# Changing a nanobody against a surface-adhesin protein E-like target

The target was a surface-adhesin protein E-like domain-containing protein from Nitrospirota.

Target sequence: MLGNKPGLCLLVASLGMLHGVAWAEWMAIDAQFQSHPLQTAYIDPGTIRREGNLVVLSAVIDWKTMQGGRTPTRFYSTKMTKQFDCVEKRVRTLAATDYDHHMGTGEVIGGGVPASEGHWVTIAPGTLNQGLWETACRKG

Starting nanobody, numbered sequentially rather than by an antibody scheme: QVQLQESGGGLVQPGGSLRLSCAASGDTFSILIMGWYRQSPGKQRELVATIFSNGNTIHVYSVKGRFTISRENAKNAWYLQMNSLKPEDTGVYYCHAIQRDGNESWGQGTQVTVSS

Structure prediction before any mutation:
């Protein structure tokens, strides 16, 4: 029963870790910042990257009702990359992609945000962006 | 970013009608959800009606059958047709936009007063 082949066991463990790293760990933002009853916003804390005052992260908006047209244009979630300025309290969206299933899963339906839409906007109180900013910029 | 401006508010007698307009400018193609909210003095802002990018609408029970939210894509405009107005409909009405990326915008509000 015993092979001296720890490499096989390591390969299985490595594959398991790669699969775990590939899955997002969505955390809902604070309920006070969920600004519309038909959507829920989540952040993936494992994607938070900091450089000086700027923070980049992945988020998903999960839509409680169908968005878009009929199949195949139907989508239920939008996954996005956002960048925050933690000093000026501003945000911009670097990419957004619609998915035909909840929580950023399934087929890509369409239209990411063009890079030219990366304009900075001020974060208003009580909005989803404030909830994301609180997670991105506060040490807690 | 999206900028919103409401218009069409005013004073009207009970049973009357008003049509509110919400004009949007900026990145309007990204707007996914548009809503009308109202706020009476001393109360929290409450949802009145919502229209989605696919045209589906939801109206709260107290206005169903009397108010209709609609959209005119060619003008980047949204409307709230308010019929059979009652004194309890008095308040400041705001339009609210949610973009696909979660960015939000509010208008400044327009006053609606229903009084004999």
């Amino acid at each position: 029963m015993l092979g001296n082949k720890p490499g096989l066991c390591l390969l299985v463990a490595s594959l398991g870790m790669l699969h775990g790293v590939a899955w997002a760990e969505w955390m809902a933002i604070d309920a006070q910042f969920q600004s519309h009853p038909l959507q829920t916003a989540y952040i993936d804390p494992g994607t938070i990257r900091r450089e000086g005052n700027l923070v980049v992260l992945s988020a998903v908006i999960d839509w409680k009702t169908m968005q878009g047209g009929r199949t195949p244009t139907r989508f239920y979630s939008t996954k996005m990359t956002k960048q925050f300025d933690c000093v000026e309290k501003r945000v911009r969206t670097l990419a957004a992609t619609d998915y035909d299933h909840h929580m950023g899963t399934g087929e890509v339906i369409g239209g990411g945000v063009p890079a030219s839409e990366g304009h900075w906007v001020t974060i208003a109180p009580g909005t989803l962006n404030q909830g994301l900013w609180e997670t991105a910029c506060r040490k807690g | 970013q999206v900028q919103l401006q409401e218009s069409g508010g005013g004073l009207v007698q009970p049973g009357g009608s008003l049509r509110l307009s919400c004009a949007a400018s900026g990145d309007t193609f990204s707007i996914l959800i548009m809503g009308w909210y109202r706020q009476s003095p001393g109360k929290q802002r409450e949802l009145v009606a919502t229209i989605f990018s696919n045209g589906n609408t939801i109206h709260v029970y107290s206005v169903k059958g009397r108010f209709t939210i609609s959209r005119e894509n060619a003008k980047n405009a949204w409307y709230l047709q308010m019929n059979s107005l009652k004194p309890e409909d008095t308040g400041v009405y705001y339009c609210h936009a949610i973009q696909r990326d979660g960015n939000e915008s509010w208008g400044q509000g327009t006053q609606v007063t229903v009084s004999s």

All structures and binding outcomes below were computed predictions, and none was measured.

## G102Y

The first candidate carried G102Y in CDR3, where the binder's glycine only grazed target Ile61 and Leu128. The modelled interface improved greatly, and this became the baseline.

Tyr102 packed against target Ile61, Trp63, Thr78 and Met80 and hydrogen-bonded to Trp63. Its ring probably covered a largely hydrophobic patch that glycine left open, outweighing the loss of some CDR1 contacts.

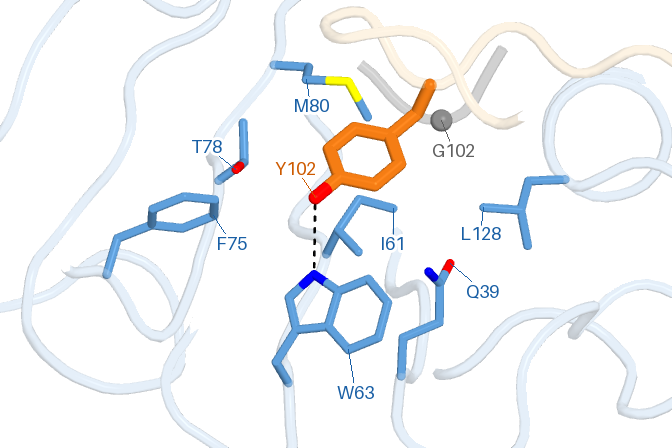
G102Y near target Ile61, Trp63, Thr78 and Met80, with the old residue gray, the new one orange and target residues blue. Here and below, any dashes link polar atoms that lie close in one sampled model; some don't hold up in repeat predictions, and the text doesn't count them.

## Y102E

Y102E put glutamate in place of the binder tyrosine that lay against target Ile61, Trp63, Thr78 and Met80. It was predicted to be highly damaging, so tyrosine stayed.

Glu102 still reached target Ile61 and Met80 and made a hydrogen bond to Gln39, but left Trp63 and Thr78. A charged group is costly to bury, which likely made it a poor substitute for the ring.

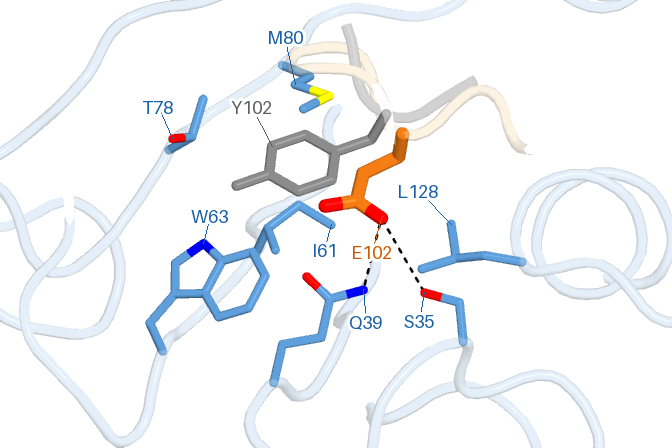
Y102E beside target Gln39, Ile61, Trp63 and Met80.

## L32F

In CDR1, L32F replaced a leucine that had no lasting contact with the target in the baseline. The change was expected to help and was carried forward with G102Y.

Phe32 rested against target Phe75, suggesting that the larger aromatic side chain bridged a gap. Binder Gln1 and Ile58 also gained contacts, with target Val121 and Leu38 respectively.

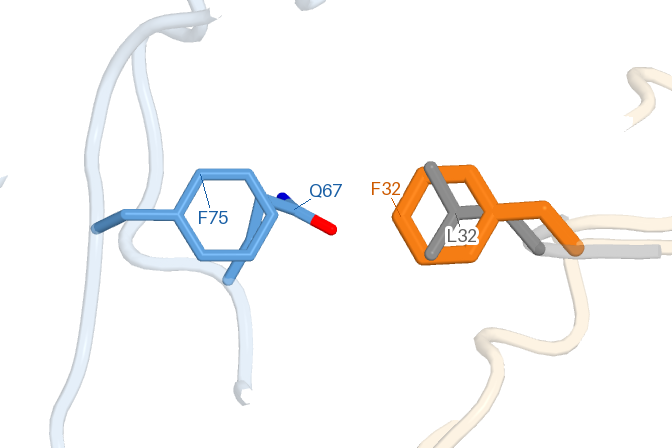
L32F with target Gln67 and Phe75.

## F52Y

F52Y added a hydroxyl to a CDR2 ring that sat against target Trp63 and Gln67. The modelled interface deteriorated, and the baseline stood.

Tyr52 kept the Gln67 contact but lost Trp63, while binder Leu47 and Ile58 came away from target His36 and Leu38. The hydroxyl may have been hard to accommodate without shifting the ring.

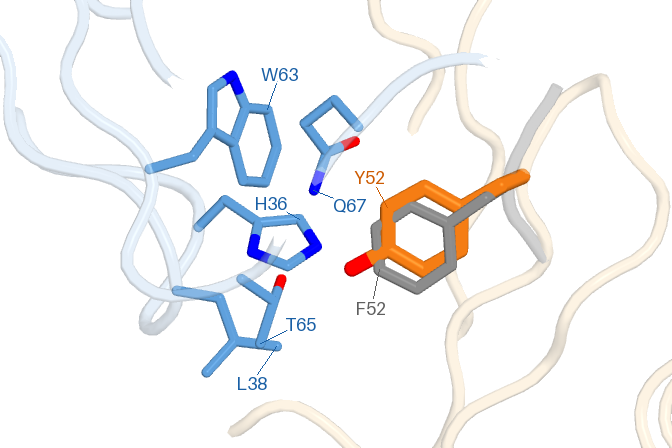
F52Y among target Leu38, Trp63 and Gln67.

## S53P

Next door in CDR2, S53P replaced a serine that made no consistent target contact. Proline was predicted to be tolerated, with no clear benefit, and was not kept.

Pro53 also stayed clear of the target, although binder Tyr102 gained packing against target Trp63. The loop apparently accepted a more constrained backbone at this position.

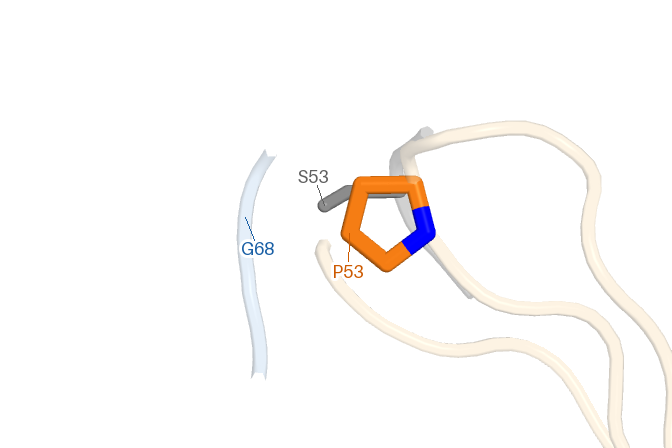
S53P near target Gly68.

## Y102P

Y102P exchanged the CDR3 tyrosine, which touched target Ile61, Thr78 and Met80 and hydrogen-bonded to Trp63, for proline. This was expected to hurt severely and was dropped.

The candidate could not be placed reliably on the target, so its contacts were unknown. Proline removed the aromatic ring and may also have distorted the loop.

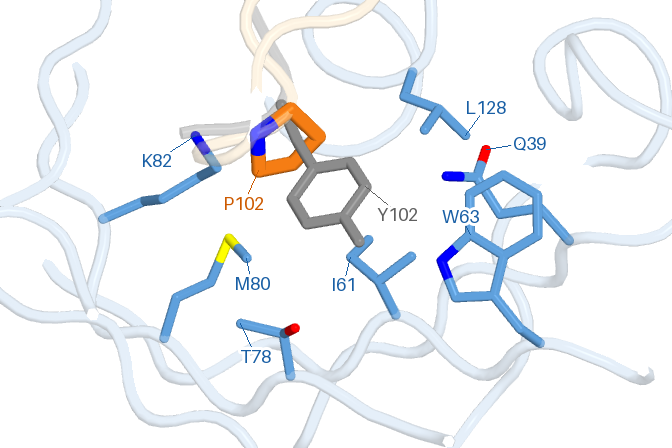
Y102P with target Ile61, Trp63, Thr78 and Met80.

## Y102F

With Y102F, the same binder tyrosine lost only its hydroxyl, the group able to make its side-chain hydrogen bond to target Trp63. The change was predicted to be damaging, and tyrosine remained.

Phe102 packed against target Ile61, Trp63, Thr78 and Met80 without that bond. Because the packing survived, the hydroxyl probably had value of its own, although binder Gln1 and Leu47 lost contacts too.

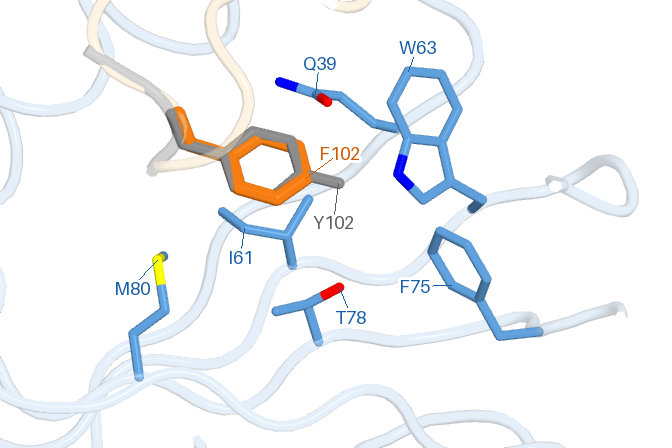
Y102F beside target Ile61, Trp63, Thr78 and Met80.

## E104G

E104G removed a CDR3 side chain. The binder's Glu104 had hydrogen-bonded to target Ser35 and the backbone of Leu128, while lying against Thr127 and Leu128. The modelled interface deteriorated sharply, leaving the baseline unchanged.

Gly104 merely brushed target Ala124 and Thr127. The glutamate likely served as a polar anchor between two stretches of the target, and glycine may also have loosened CDR3.

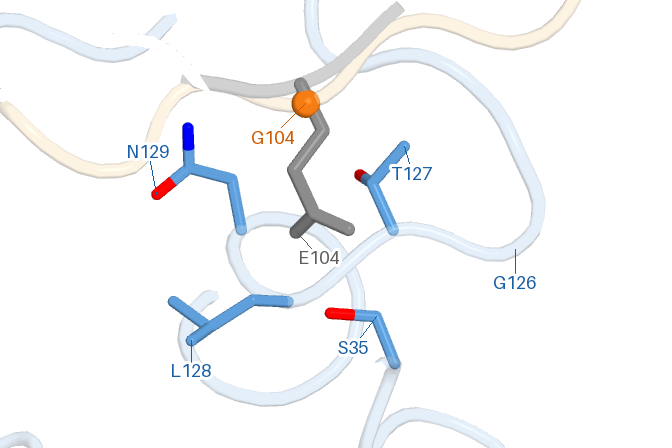
E104G near target Ser35, Thr127 and Leu128.

## Y102G

Y102G restored the binder's original glycine, now alongside Phe32, in place of the tyrosine contacting target Ile61, Trp63, Thr78 and Met80. It was expected to hurt greatly and was not adopted.

Gly102 made only glancing contact with target Ile61, Met80 and Leu128. Binder Phe32 picked up target Trp63 and Gln67, but this apparently could not make up for the uncovered patch.

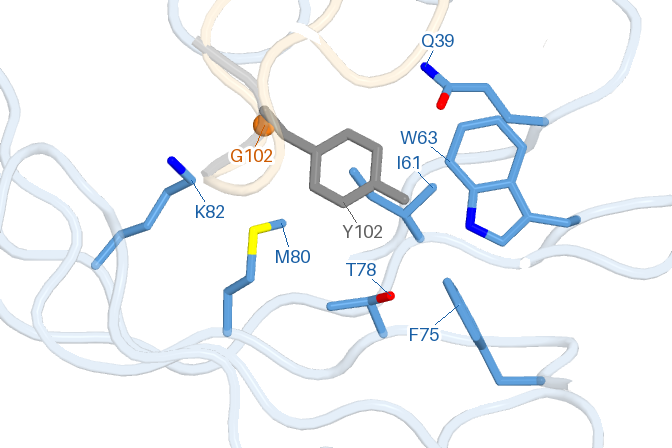
Y102G with target Ile61, Trp63, Thr78 and Met80.

## D101Y

In CDR3, D101Y replaced an aspartate that touched target Thr93 and hydrogen-bonded through its backbone to target Lys82. The change was predicted to be roughly neutral, and the baseline kept aspartate.

Tyr101 preserved both interactions and added target Ala96 and Val113. A backbone bond can survive a side-chain swap, which may explain the tolerance. The extra packing brought no evident gain.

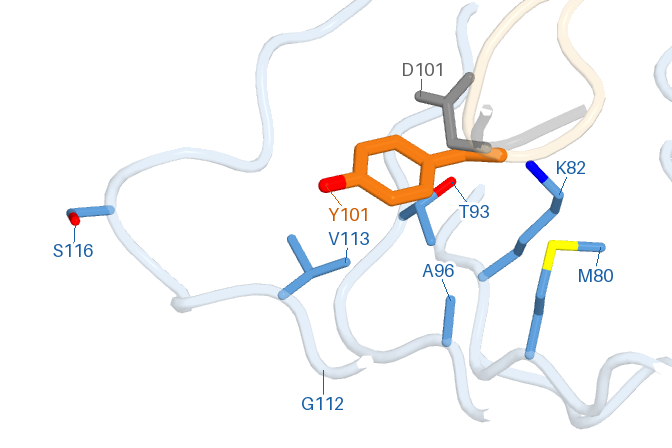
D101Y among target Lys82, Thr93, Ala96 and Val113.

## F29D/Y102F

This candidate combined F29D, at a CDR1 position without persistent target contact, with Y102F, at the tyrosine hydrogen-bonded to target Trp63. The pair was expected to hurt, and neither change was kept.

Asp29 remained off the target, and Phe102 again packed without the hydrogen bond. Y102F alone had given a similar outcome, so it could account for this one, leaving the effect of F29D unclear.

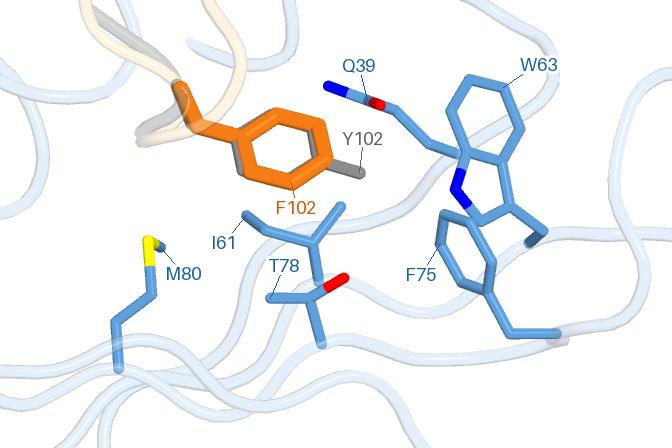
Y102F near target Ile61, Trp63, Thr78 and Met80.

## I33V/I58Y

I33V/I58Y shortened a CDR1 isoleucine that touched target Trp63 and enlarged a CDR2 isoleucine that touched target Leu38. Together they were predicted to be advantageous, and both joined G102Y and L32F in the baseline.

Val33 and Tyr58 kept the same partners. Binder Phe32 gained target Trp63 and Gln67, and binder Phe52 gained target Leu38, while binder Leu47 left target His36. The neighboring rings may have settled more closely, but neither change was tested alone, so neither could take the credit.

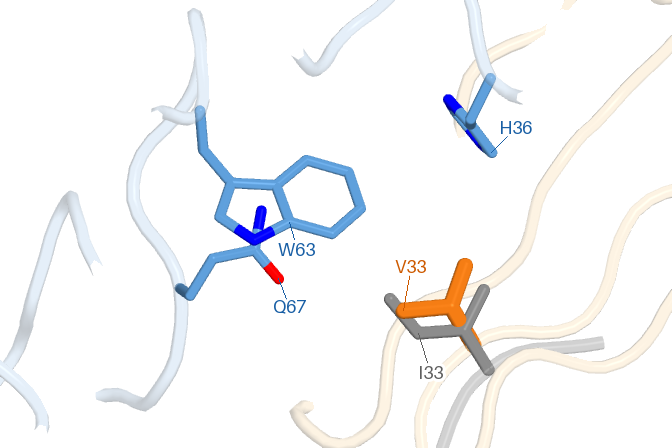
I33V beside target His36, Trp63 and Gln67.

## N103D/E104L

N103D/E104L altered adjacent CDR3 residues. Asn103 had hydrogen-bonded to target Asn129, and Glu104 to target Ser35 and the Leu128 backbone. The modelled interface deteriorated markedly, and the pair was discarded.

Asp103 only skimmed target Val121 and Asn129, while Leu104 lay against target Ser35 and Thr127. Losing the hydrogen bonds was the likely cost. That agreed with E104G, although the shares of the two changes could not be separated.

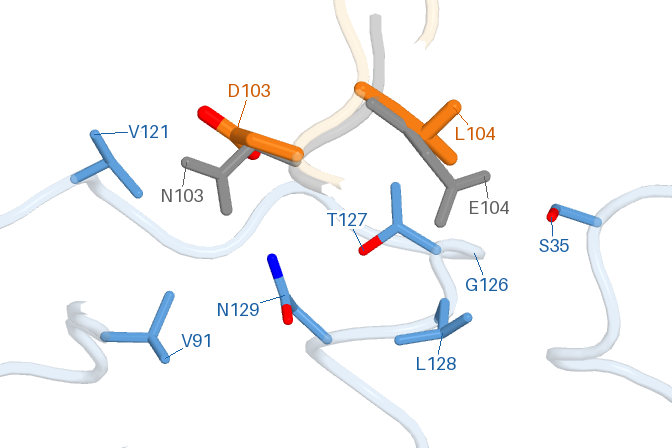
N103D/E104L with target Ser35, Thr127, Leu128 and Asn129.

## F52S

F52S put serine in place of the CDR2 ring that now contacted target Leu38, Trp63 and Gln67. It was predicted to be very damaging, so phenylalanine stayed.

Ser52 scarcely reached target Gln67. Binder Tyr102 also lost its packing against target Trp63 and a hydrogen bond it had made to Thr78 in this baseline. Phe52 therefore seemed both to supply hydrophobic contact and to help seat CDR3.

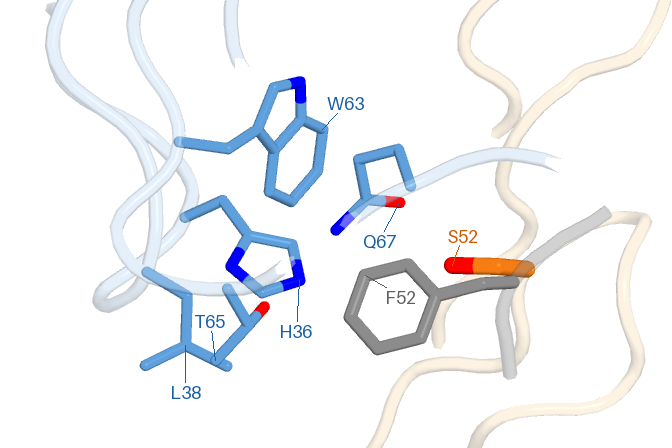
F52S among target Leu38, Trp63 and Gln67.

## H96F/R100P

In CDR3, H96F/R100P replaced a histidine that lightly touched target Ser35 and an arginine that formed a salt bridge with target Asp98. The combination was expected to hurt and was set aside.

Phe96 still only grazed Ser35, Pro100 made no stable target contact, and binder Trp106 lost its hydrogen bond to the backbone of target Gly126. The missing salt bridge was a plausible cause, but proline's rigidity or the phenylalanine could also have contributed.

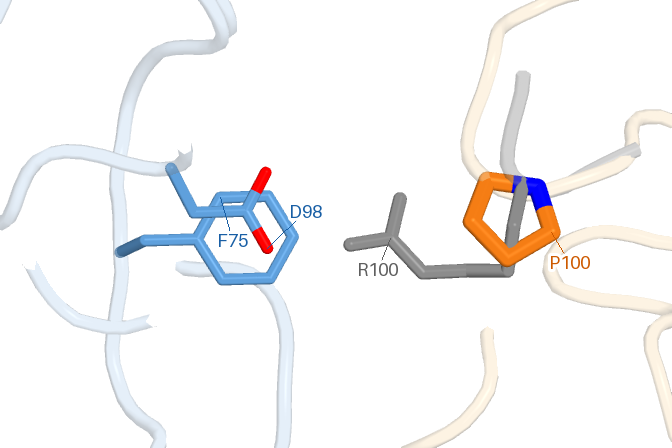
R100P near target Phe75 and Asp98.

## T50K/N54G

T50K/N54G changed two polar CDR2 residues. Thr50 had packed against and hydrogen-bonded to target His36, and Asn54 had done likewise with target Gly68, bonding to its backbone. The pair was predicted to be severely damaging, and the baseline held.

No dependable binding arrangement emerged. Lysine may have crowded His36, and glycine may have released the Gly68 loop, but neither idea could be checked against contacts or a single change.

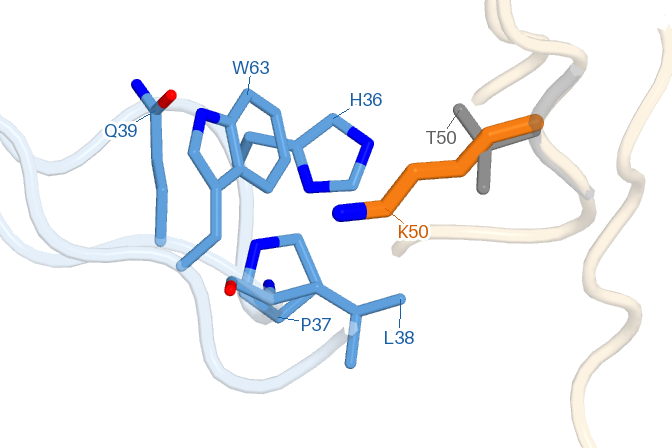
T50K, laid onto the baseline's pose, with target His36, Pro37, Leu38 and Trp63.

## H96E

H96E introduced an acidic side chain in CDR3, where histidine made only slight contact with target Ser35. The modelled interface deteriorated, and histidine was retained.

Glu96 touched Ser35 just as lightly, so its own contacts did not explain the result. Binder Phe32 lost target Gln67 and Phe75, and binder Phe52 lost target Leu38, which suggested an indirect effect.

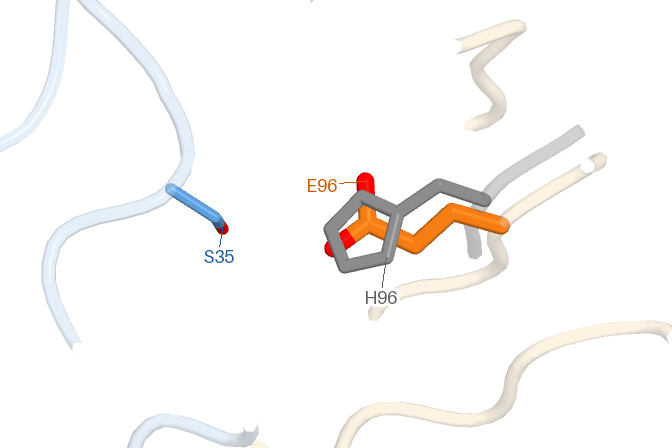
H96E beside target Ser35.

## The resulting design

The best design overall carried L32F/I33V/I58Y/G102Y. Its interface was modelled with confidence and was predicted to be much better than that of the starting nanobody.

Final sequence: QVQLQESGGGLVQPGGSLRLSCAASGDTFSIFVMGWYRQSPGKQRELVATIFSNGNTYHVYSVKGRFTISRENAKNAWYLQMNSLKPEDTGVYYCHAIQRDYNESWGQGTQVTVSS

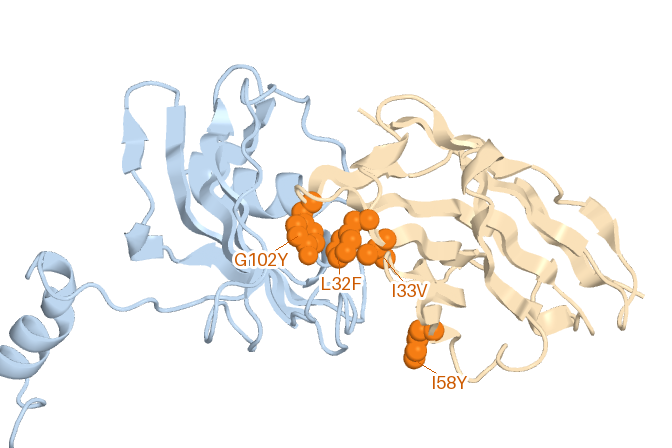
The whole final complex, with the target pale blue, the binder pale orange and the L32F/I33V/I58Y/G102Y side chains as orange spheres.

## What the predictions favored for this target

Above all, the predictions favored tyrosine at binder position 102, with its ring against target Ile61, Trp63, Thr78 and Met80 and hydrogen bonds to Trp63 and Thr78. Phenylalanine fell short there, and glycine, glutamate and proline fell far short.

Nearby, they favored phenylalanine at binder position 32, against target Trp63, Gln67 and Phe75, and at position 52, against target Leu38, Trp63 and Gln67. At 52, tyrosine was expected to hurt, and serine much more so. Binder Val33 and Tyr58 were favored as a pair.

Polar contacts completed the modelled interface. The clearest case was binder Glu104, bonded to target Ser35 and the Leu128 backbone. Binder Thr50, Asn54, Arg100 and Asn103 also appeared worth keeping, for their links to target His36, Gly68, Asp98 and Asn129 respectively, although each was changed only as part of a pair.

Binder positions 53 and 101 accepted the changes tried without gain. Elsewhere, the predictions argued against shrinking the aromatic anchors, removing hydrogen-bonding side chains from the interface, or placing glutamate at binder position 96.